Designing a minibinder against a Flavobacteriaceae catechol 2,3-dioxygenase

The surface this binder covers is a patchwork of helix, strand and loop, where hydrophobic side chains lie among charged ones. It belongs to a catechol 2,3-dioxygenase from Flavobacteriaceae, of which the sequence below may be one domain. All structures and outcomes here come from computation, and no affinity has been measured.

Target sequence: MQYSYSLICTLLFTCFCSAQTNYDFKKDHDALLVHDLEISANFYQDVLGLKEVSSKAIPSGKRWFELGNGVQLHLSESKEEVPKSKSIHMAITTQKIDAFVDFLKSKDIYFENWAGKAKTVRVRADGVKQFYIRDPDGYWIEVNNAKM

Starting binder, 72 residues: QPDEDNRPSAAALKEMFKELMSQSDYLTPEQRETLEYLKKKFAAGGMSKDEIYMRLQRLFYAMQINKRKAAQ

Predicted complex (target, then binder):
């Protein structure tokens, strides 16, 4: 960007270079395309225990869930195939992580560590436990016990 | 270290097949056909273990929905 160096342009340049405004952004939601809305909603309700949002504002073909702290997960039914990568995942936290691992084992639901080792929970250098699961469409989800 | 060695193992997939087959009365005819198709692909090696896993997981959750509806 080229700036004029006159006194007027210097004052405008100084104002332009002032400290960045803090817009106080907060996360509002994530959105996923899913092949079968009932199957996916079942997973998020019955496996992850998320509460479904009830509102007449929710369009047909969509179901919304609470992720905590005002954050939502929005599911939209679509036949579109979305490529999946483990490096592209949502992360959720719980202080009940050991109970959740026991639940997954009791239901024969597969989980792994980052390296892909089956039924393995990683303990990070900071003491946080983490592992990965996939939803019915193959979206990767990190589950950890980091304190918020 | 090859990442395939740490993916869903053949043993893990066999257990998923066993679980679905043991409860196949809760699958629709179309879902049973999909299960048989995946079993053939698993035996033949024509589909990656990761893809087989994702499709079996989808059948598993469909089965859980059908079981809940039958219990109501």
């Amino acid at each position: 960007m080229q700036y004029s160096y006159s006194l007027i342009c210097t004052l405008l340049f100084t104002c332009f270079c002032s400290a960045q405004t803090n817009y106080d952004f907060k996360k509002d939601h994530d959105a996923l395309l899913v092949h079968d809305l009932e199957i996916s909603a079942n997973f998020y309700q019955d496996v992850l225990g998320l509460k479904e949002v009830s509102s007449k504002a929710i369009p047909s073909g969509k179901r919304w869930f609470e992720l905590g702290n005002g954050v939502q997960l929005h599911l939209s039914e679509s036949k579109e195939e979305v490529p999946k990568s483990k490096s592209i995942h949502m992360a959720i936290t719980t202080q009940k992580i050991d109970a959740f691992v026991d639940f997954l084992k009791s239901k024969d639901i597969y989980f792994e560590n980052w390296a892909g080792k089956a039924k393995t929970v990683r303990v990070r250098a900071d003491g946080v436990k983490q592992f990965y699961i996939r939803d019915p469409d193959g979206y990767w989800i990190e589950v950890n016990n980091a304190k918020m | 270290q090859p990442d395939e060695d740490n993916r869903p193992s053949a043993a893990a997939l066999k257990e998923m097949f066993k679980e679905l087959m043991s409860q196949s009365d809760y699958l629709t005819p179309e879902q049973r056909e999909t299960l048989e198709y995946l079993k053939k692909k698993f035996a033949a090696g024509g589909m990656s273990k990761d893809e087989i896993y994702m499709r079996l997981q989808r059948l598993f959750y469909a089965m859980q929905i059908n079981k809940r509806k039958a219990a109501q």

Each variant is made from the incumbent, the best design so far, and compared with it. Edits always refer to the binder.

What does Y61F do in the binder's third helix? The starting design has no reliably placed complex, so Tyr61 has no assignable contacts. Computed binding goes up, and the variant becomes the incumbent. Phe61 rests against target Phe43, Val47 and Pro136, a hydrophobic patch that probably suits a ring without a polar hydroxyl.

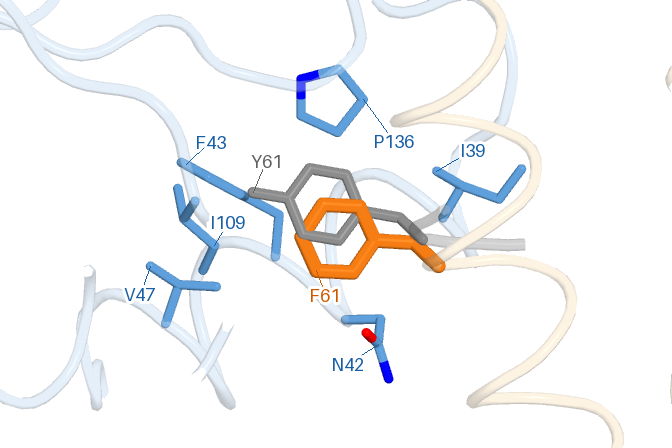
Y61F near target Phe43, Val47 and Pro136, with the old side chain gray, the new one orange and target residues blue. In every panel, a dashed line is a polar contact in that particular model; some don't hold up in repeat predictions, and the text doesn't count them.

How does M54V fare in the same helix? Met54 lies against target Arg134. Computed binding is essentially unchanged, so the incumbent stays. Val54 touches target Asp137 and Gly138 instead, while binder Arg58 gains target His35 and binder Arg7 leaves target Tyr110. These exchanges may cancel out.

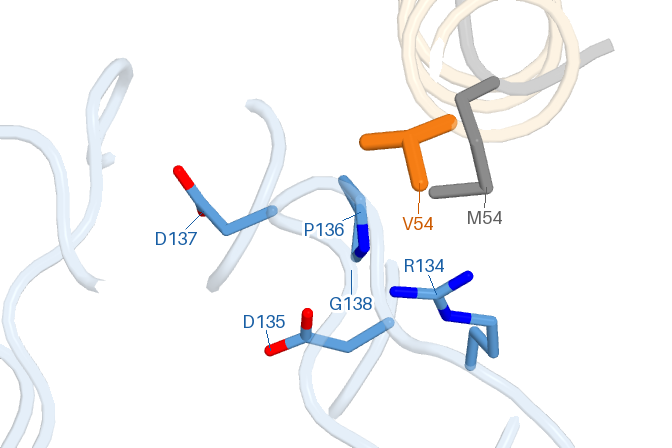
M54V with target Arg134, Asp137 and Gly138.

What happens with R68L, near the end of that helix? Arg68 forms a salt bridge with target Asp46. Computed binding goes down sharply, and the edit is dropped. The model can no longer place the binder with confidence, suggesting that this polar spot needs a partner leucine cannot supply.

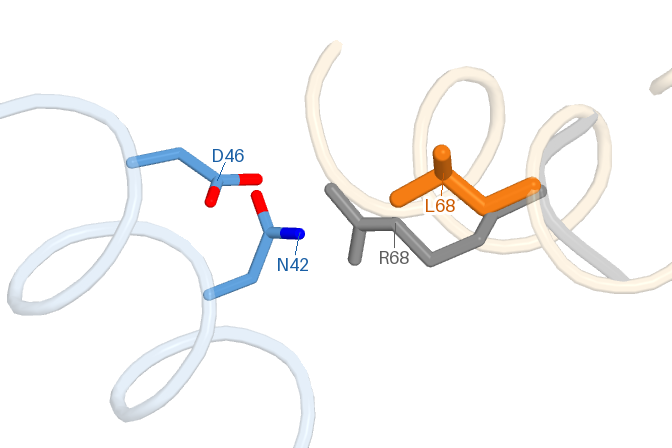
R68L laid onto the earlier design's pose, beside target Asn42 and Asp46.

And Y53H+Q57L, a helical turn apart? Tyr53 lies on target Tyr110 and hydrogen-bonds to its backbone, while Gln57 only grazes target Arg134, Asp135 and Pro136. The variant is a better predicted binder and takes over as incumbent. In a shifted pose, His53 touches target Tyr110 and hydrogen-bonds to Arg134, against which Leu57 also settles. Binder Arg58 trades a hydrogen bond to the backbone of target Pro136 for one to His35. A closer fit around Arg134 may help, but this comparison cannot divide the credit.

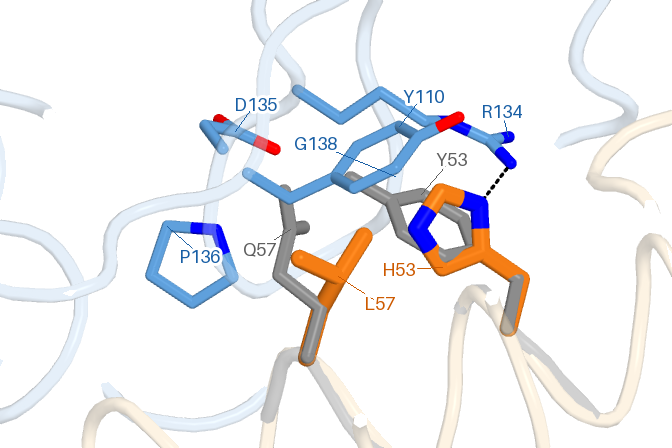
Y53H+Q57L near target Tyr110 and Arg134, with the old binder laid onto the new pose.

What comes of F61L? Phe61 now sits against target Phe43, Ile109 and Pro136. The edit is computed to be strongly unfavorable, and Phe61 stays. No dependable pose remains. Since tyrosine also leaves the pose uncertain, the patch seems to want both the breadth of a ring and a nonpolar tip.

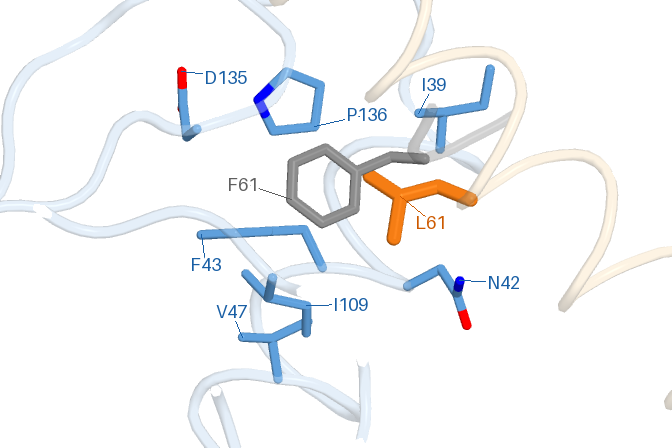
F61L with target Phe43, Ile109 and Pro136.

How does R7K+M54P compare? Arg7, in the binder's opening loop, touches the like-charged target Lys86, and Met54 contacts target Lys84 and Gly138. Computed binding goes down, and neither edit is kept. Lys7 finds no lasting partner, Pro54 keeps only Gly138, and binder Asp50 loses its salt bridge to target Arg134. Proline may disturb the helix, although either edit could be responsible.

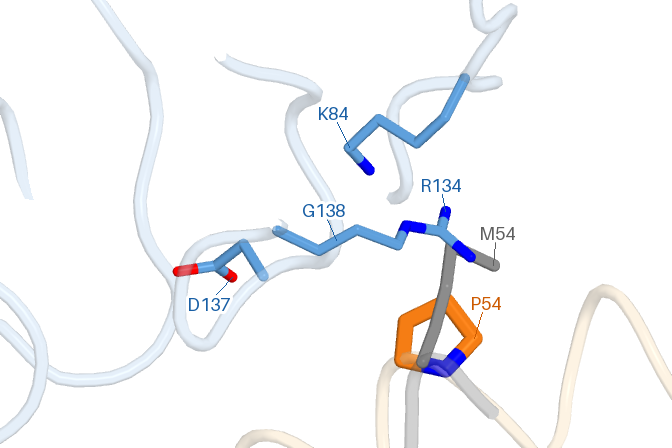
M54P with target Lys84, Arg134 and Gly138.

What about I65L in the third helix? Ile65 lies across target Glu38, Ile39 and Asn42. Computed binding goes up, making this the incumbent. Leu65 touches the same residues, while binder Phe61 gains target Asp135 and binder Arg68 packs against target Asp46. Leucine branches farther from the backbone and favors helices, which may let this stretch seat better.

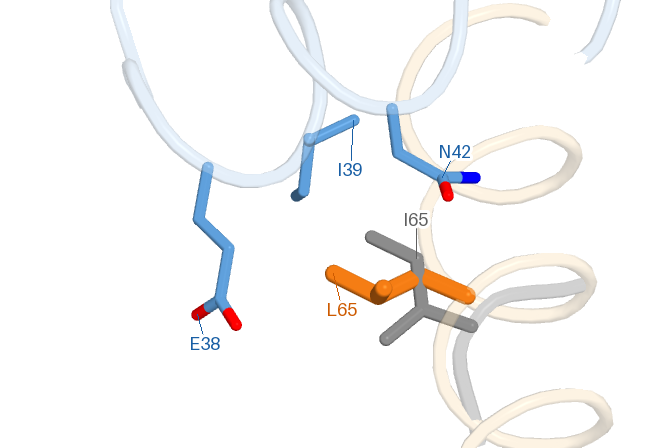
I65L with target Glu38, Ile39 and Asn42.

What is the effect of R7I? In the incumbent, Arg7 sits close to another positive charge, target Arg134. The variant is a poorer predicted binder and is set aside. Ile7 makes no consistent contact, and binder Met54 loses Arg134. Removing an apparent repulsion might be expected to help, and the contacts do not clearly explain the result.

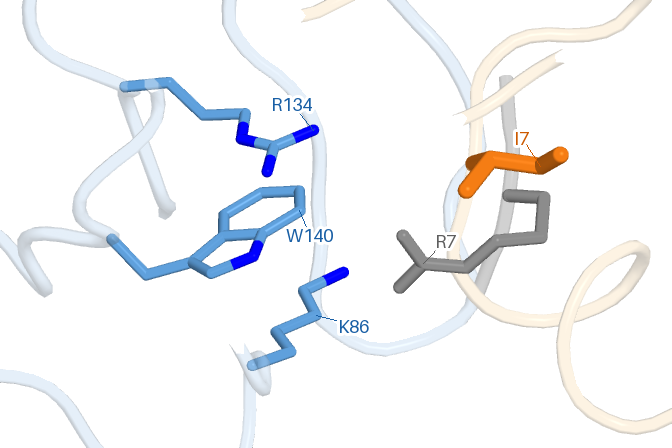
R7I with target Lys86, Arg134 and Trp140.

Where does A62V+L65A lead? Ala62 touches target Ile39, and Leu65 covers target Glu38, Ile39 and Asn42. Computed binding goes down steeply, so the incumbent stands. Val62 still meets Ile39, but Ala65 hardly reaches the target. Binder Arg68 loses its hydrogen bond to target Asn42, and binder Lys69 its salt bridge to target Glu38. Crowding at 62, a gap at 65, or both could unseat this end of the helix.

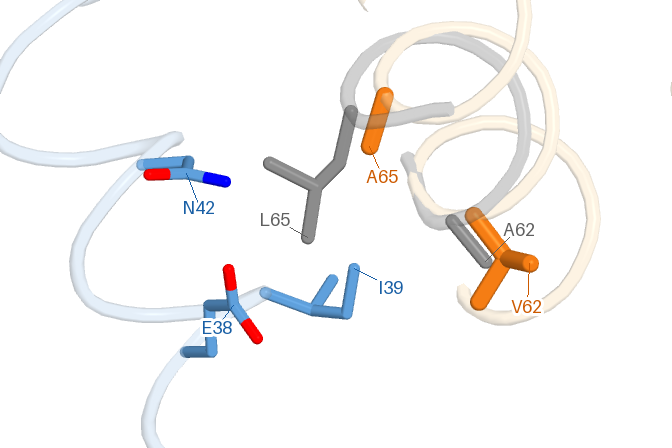
A62V+L65A with target Glu38, Ile39 and Asn42.

What does N6Y do in the opening loop? Asn6 has no regular contact with the target. The edit is computed to be unfavorable and is not retained. Tyr6 does reach target Glu112 and Gly116, so the contacts leave the decline unexplained. Touching more surface need not improve a design.

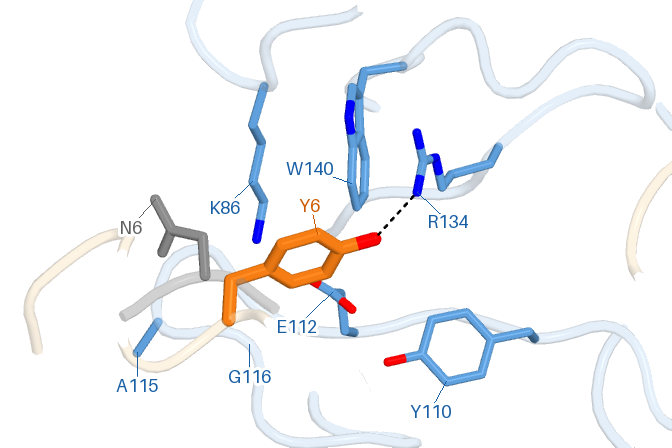
N6Y with target Tyr110, Glu112 and Gly116.

How does F60L turn out, back in the third helix? Phe60 leans on target Asp108 and Ile109. The result is a much poorer predicted binder, and Phe60 remains. Leu60 holds no stable contact, and neighboring Phe61 also loses target Ile109. The two binder rings probably cover this loop together, with leucine too small to do its share.

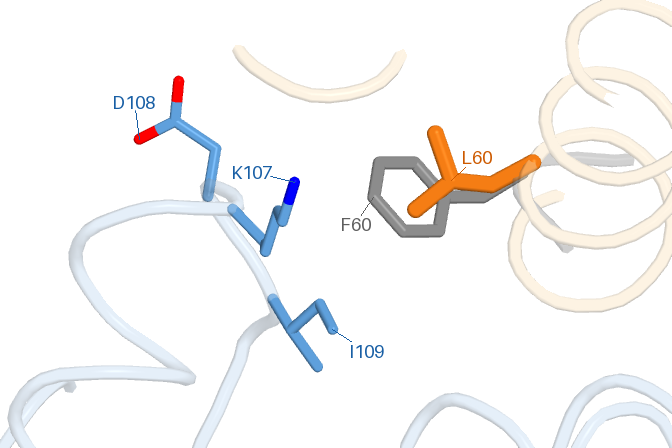
F60L with target Lys107, Asp108 and Ile109.

What follows from H53Y, which restores the starting residue? His53 touches target Tyr110 and hydrogen-bonds to target Arg134. Computed binding goes down by a wide margin, so histidine stays. Tyr53 lies against Arg134 without that bond and gives up Tyr110, while binder Met54 and Phe60 each lose a contact. This isolates a preference for histidine in the present design, plausibly because its compact ring can accept a hydrogen bond while fitting beside Tyr110.

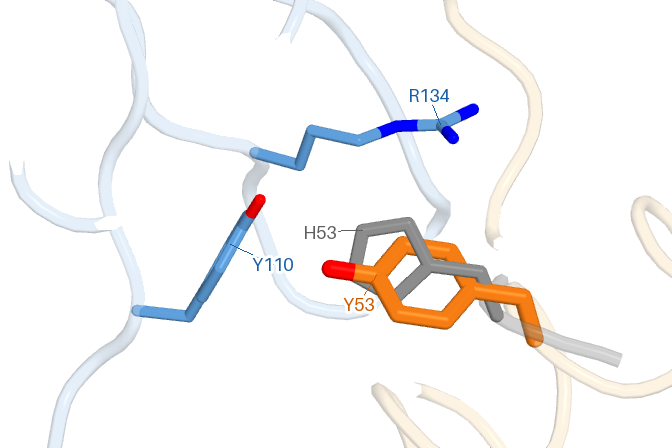
H53Y with target Tyr110 and Arg134.

And L57I, one turn along? Leu57 rests on target Arg134. The edit is computed to be about neutral, and the incumbent keeps its place. Ile57 makes the same contact, and binder His53 adds packing against Arg134. Either isomer seems able to cover the arginine's hydrocarbon stem.

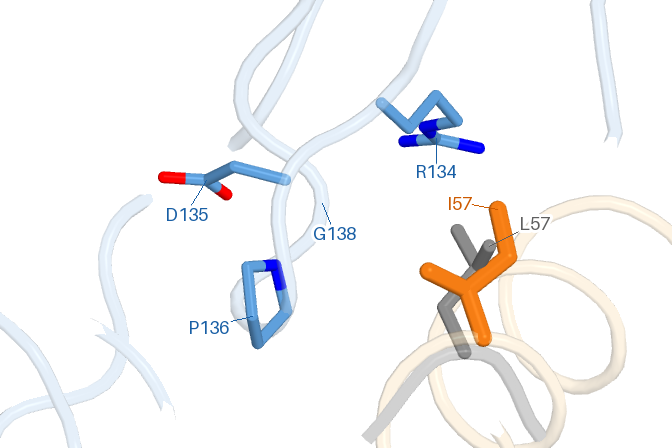
L57I with target Arg134, Asp135 and Pro136.

What happens with N6I+D50I? Asn6 has no settled partner, while Asp50, in the third helix, forms a salt bridge with target Arg134. The pair is computed to be very unfavorable and is discarded. Ile6 just brushes target Glu112, Ile50 has no lasting contact, and binder His53 and Met54 lose packing. The missing salt bridge is a likely cause, though the edits are not separated.

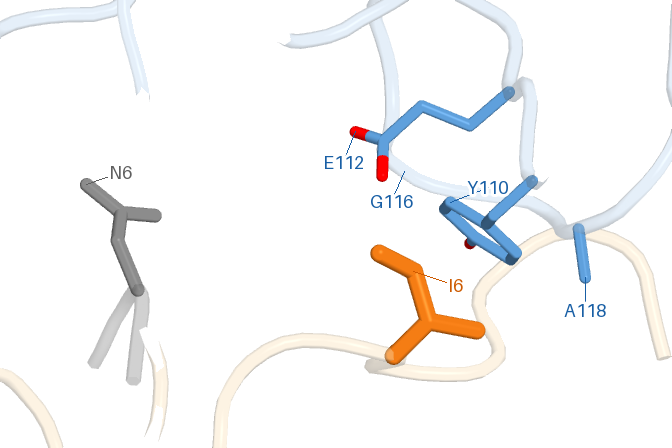
N6I near target Glu112 and Gly116, with the old binder laid onto the new pose.

How does A62I fare? Ala62 sits against target Ile39. Computed binding goes down markedly, and alanine is retained. Ile62 still touches Ile39, but binder Met54 loses target Gly138. A bulky, branched side chain may prop the helix away from the surface, which would also fit the earlier variant containing Val62.

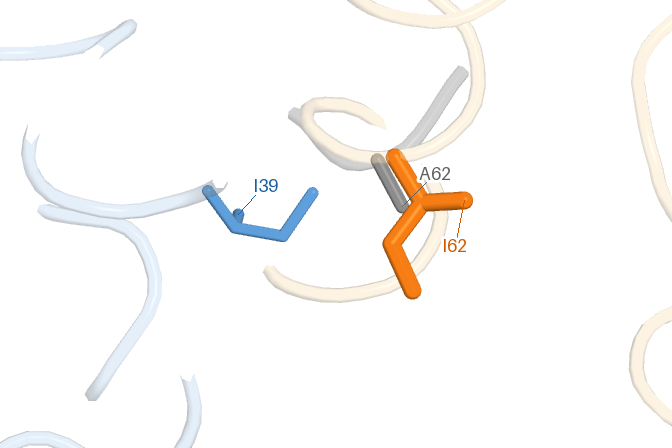
A62I with target Ile39.

What does the charge reversal K69D bring? Lys69, late in the third helix, forms a salt bridge with target Glu38. This variant is a poorer predicted binder and goes no further. Asp69 puts a negative charge beside Glu38, and binder Arg68 stops packing against target Asp46. Attraction has probably become repulsion.

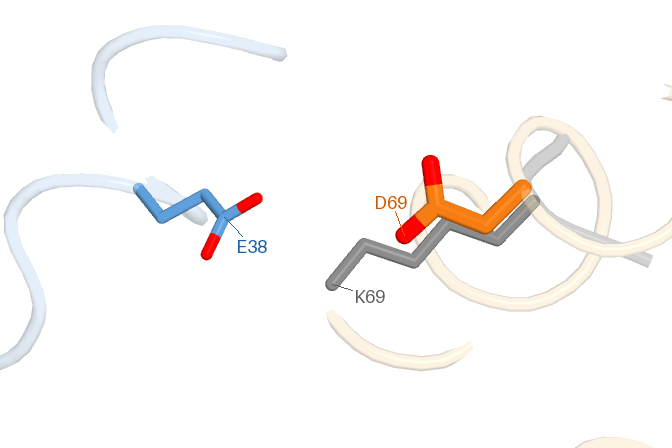
K69D with target Glu38.

What comes of L65F? Leu65 spans target Glu38, Ile39 and Asn42. The edit is computed to be highly unfavorable, so Leu65 stays. Phe65 meets the same residues, but binder Met54 loses target Arg134 and Gly138, and binder Arg58 switches its salt bridge from target Asp137 to Glu81. The ring may be too large for this site, displacing contacts farther along the helix.

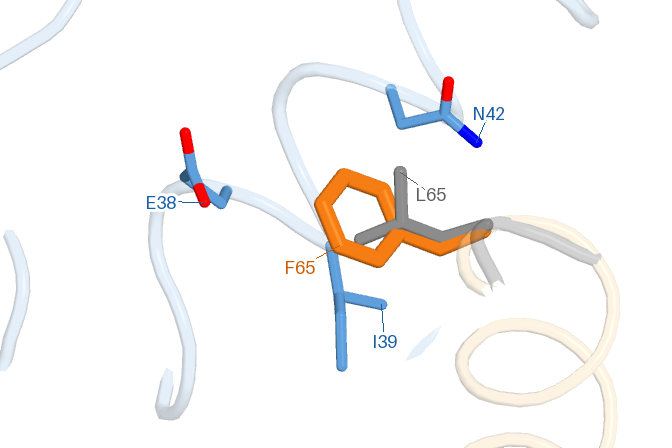
L65F with target Glu38, Ile39 and Asn42.

How does Q64R compare, in the same helix? Gln64 makes only glancing contact with target Lys107. Computed binding goes up, and the variant becomes the incumbent. Arg64 forms a salt bridge with target Asp46, probably because it has the length and positive charge that glutamine lacks.

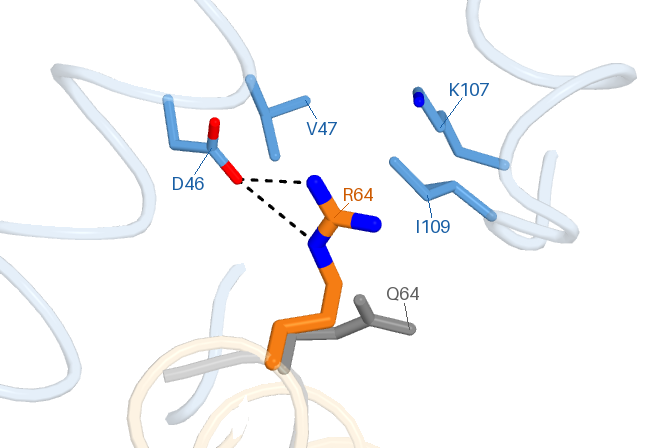
Q64R with target Asp46 and Lys107.

The best design overall carries Y53H+Q57L+Y61F+Q64R+I65L. It is a far better predicted binder than the start, with a confidently modelled interface.

Final binder: QPDEDNRPSAAALKEMFKELMSQSDYLTPEQRETLEYLKKKFAAGGMSKDEIHMRLLRLFFAMRLNKRKAAQ

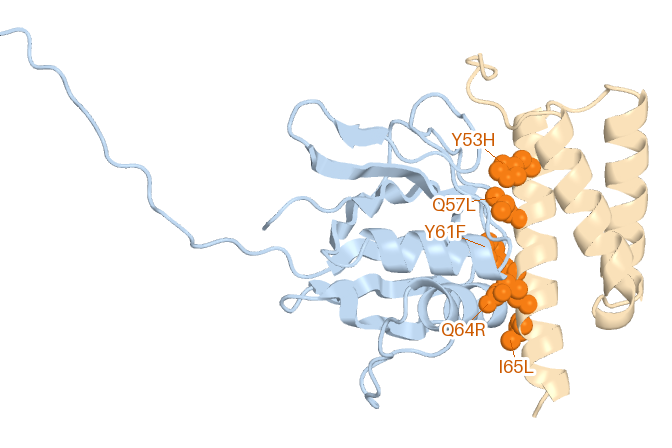
The final complex, with the target pale blue, the binder pale orange and side chains that differ from the start as orange spheres.

What, then, does this target want? The predictions favor an interface carried mainly by the binder's third helix. At its center, Phe60 and Phe61 cover target Ile109, with Phe61 extending to Phe43 and Pro136. Beside target Ile39, they favor a small Ala62 and a medium-sized Leu65. Around target Tyr110 and Arg134, they favor histidine at 53 and accept leucine or isoleucine at 57, while valine at 54 matched methionine in an earlier design.

Complementary polar groups surround this core. Binder Asp50 pairs with target Arg134, Arg58 with Asp137, Arg64 with Asp46 and Lys69 with Glu38, and binder Arg68 hydrogen-bonds to target Asn42. The predictions argue against leucine in place of either central phenylalanine, tyrosine at 53 or 61, extra bulk at 62 or 65, and removing or reversing the positive charges at 68 and 69. They also favor leaving the binder's Asn6 and Arg7 alone, since no variant that changes them improves computed binding.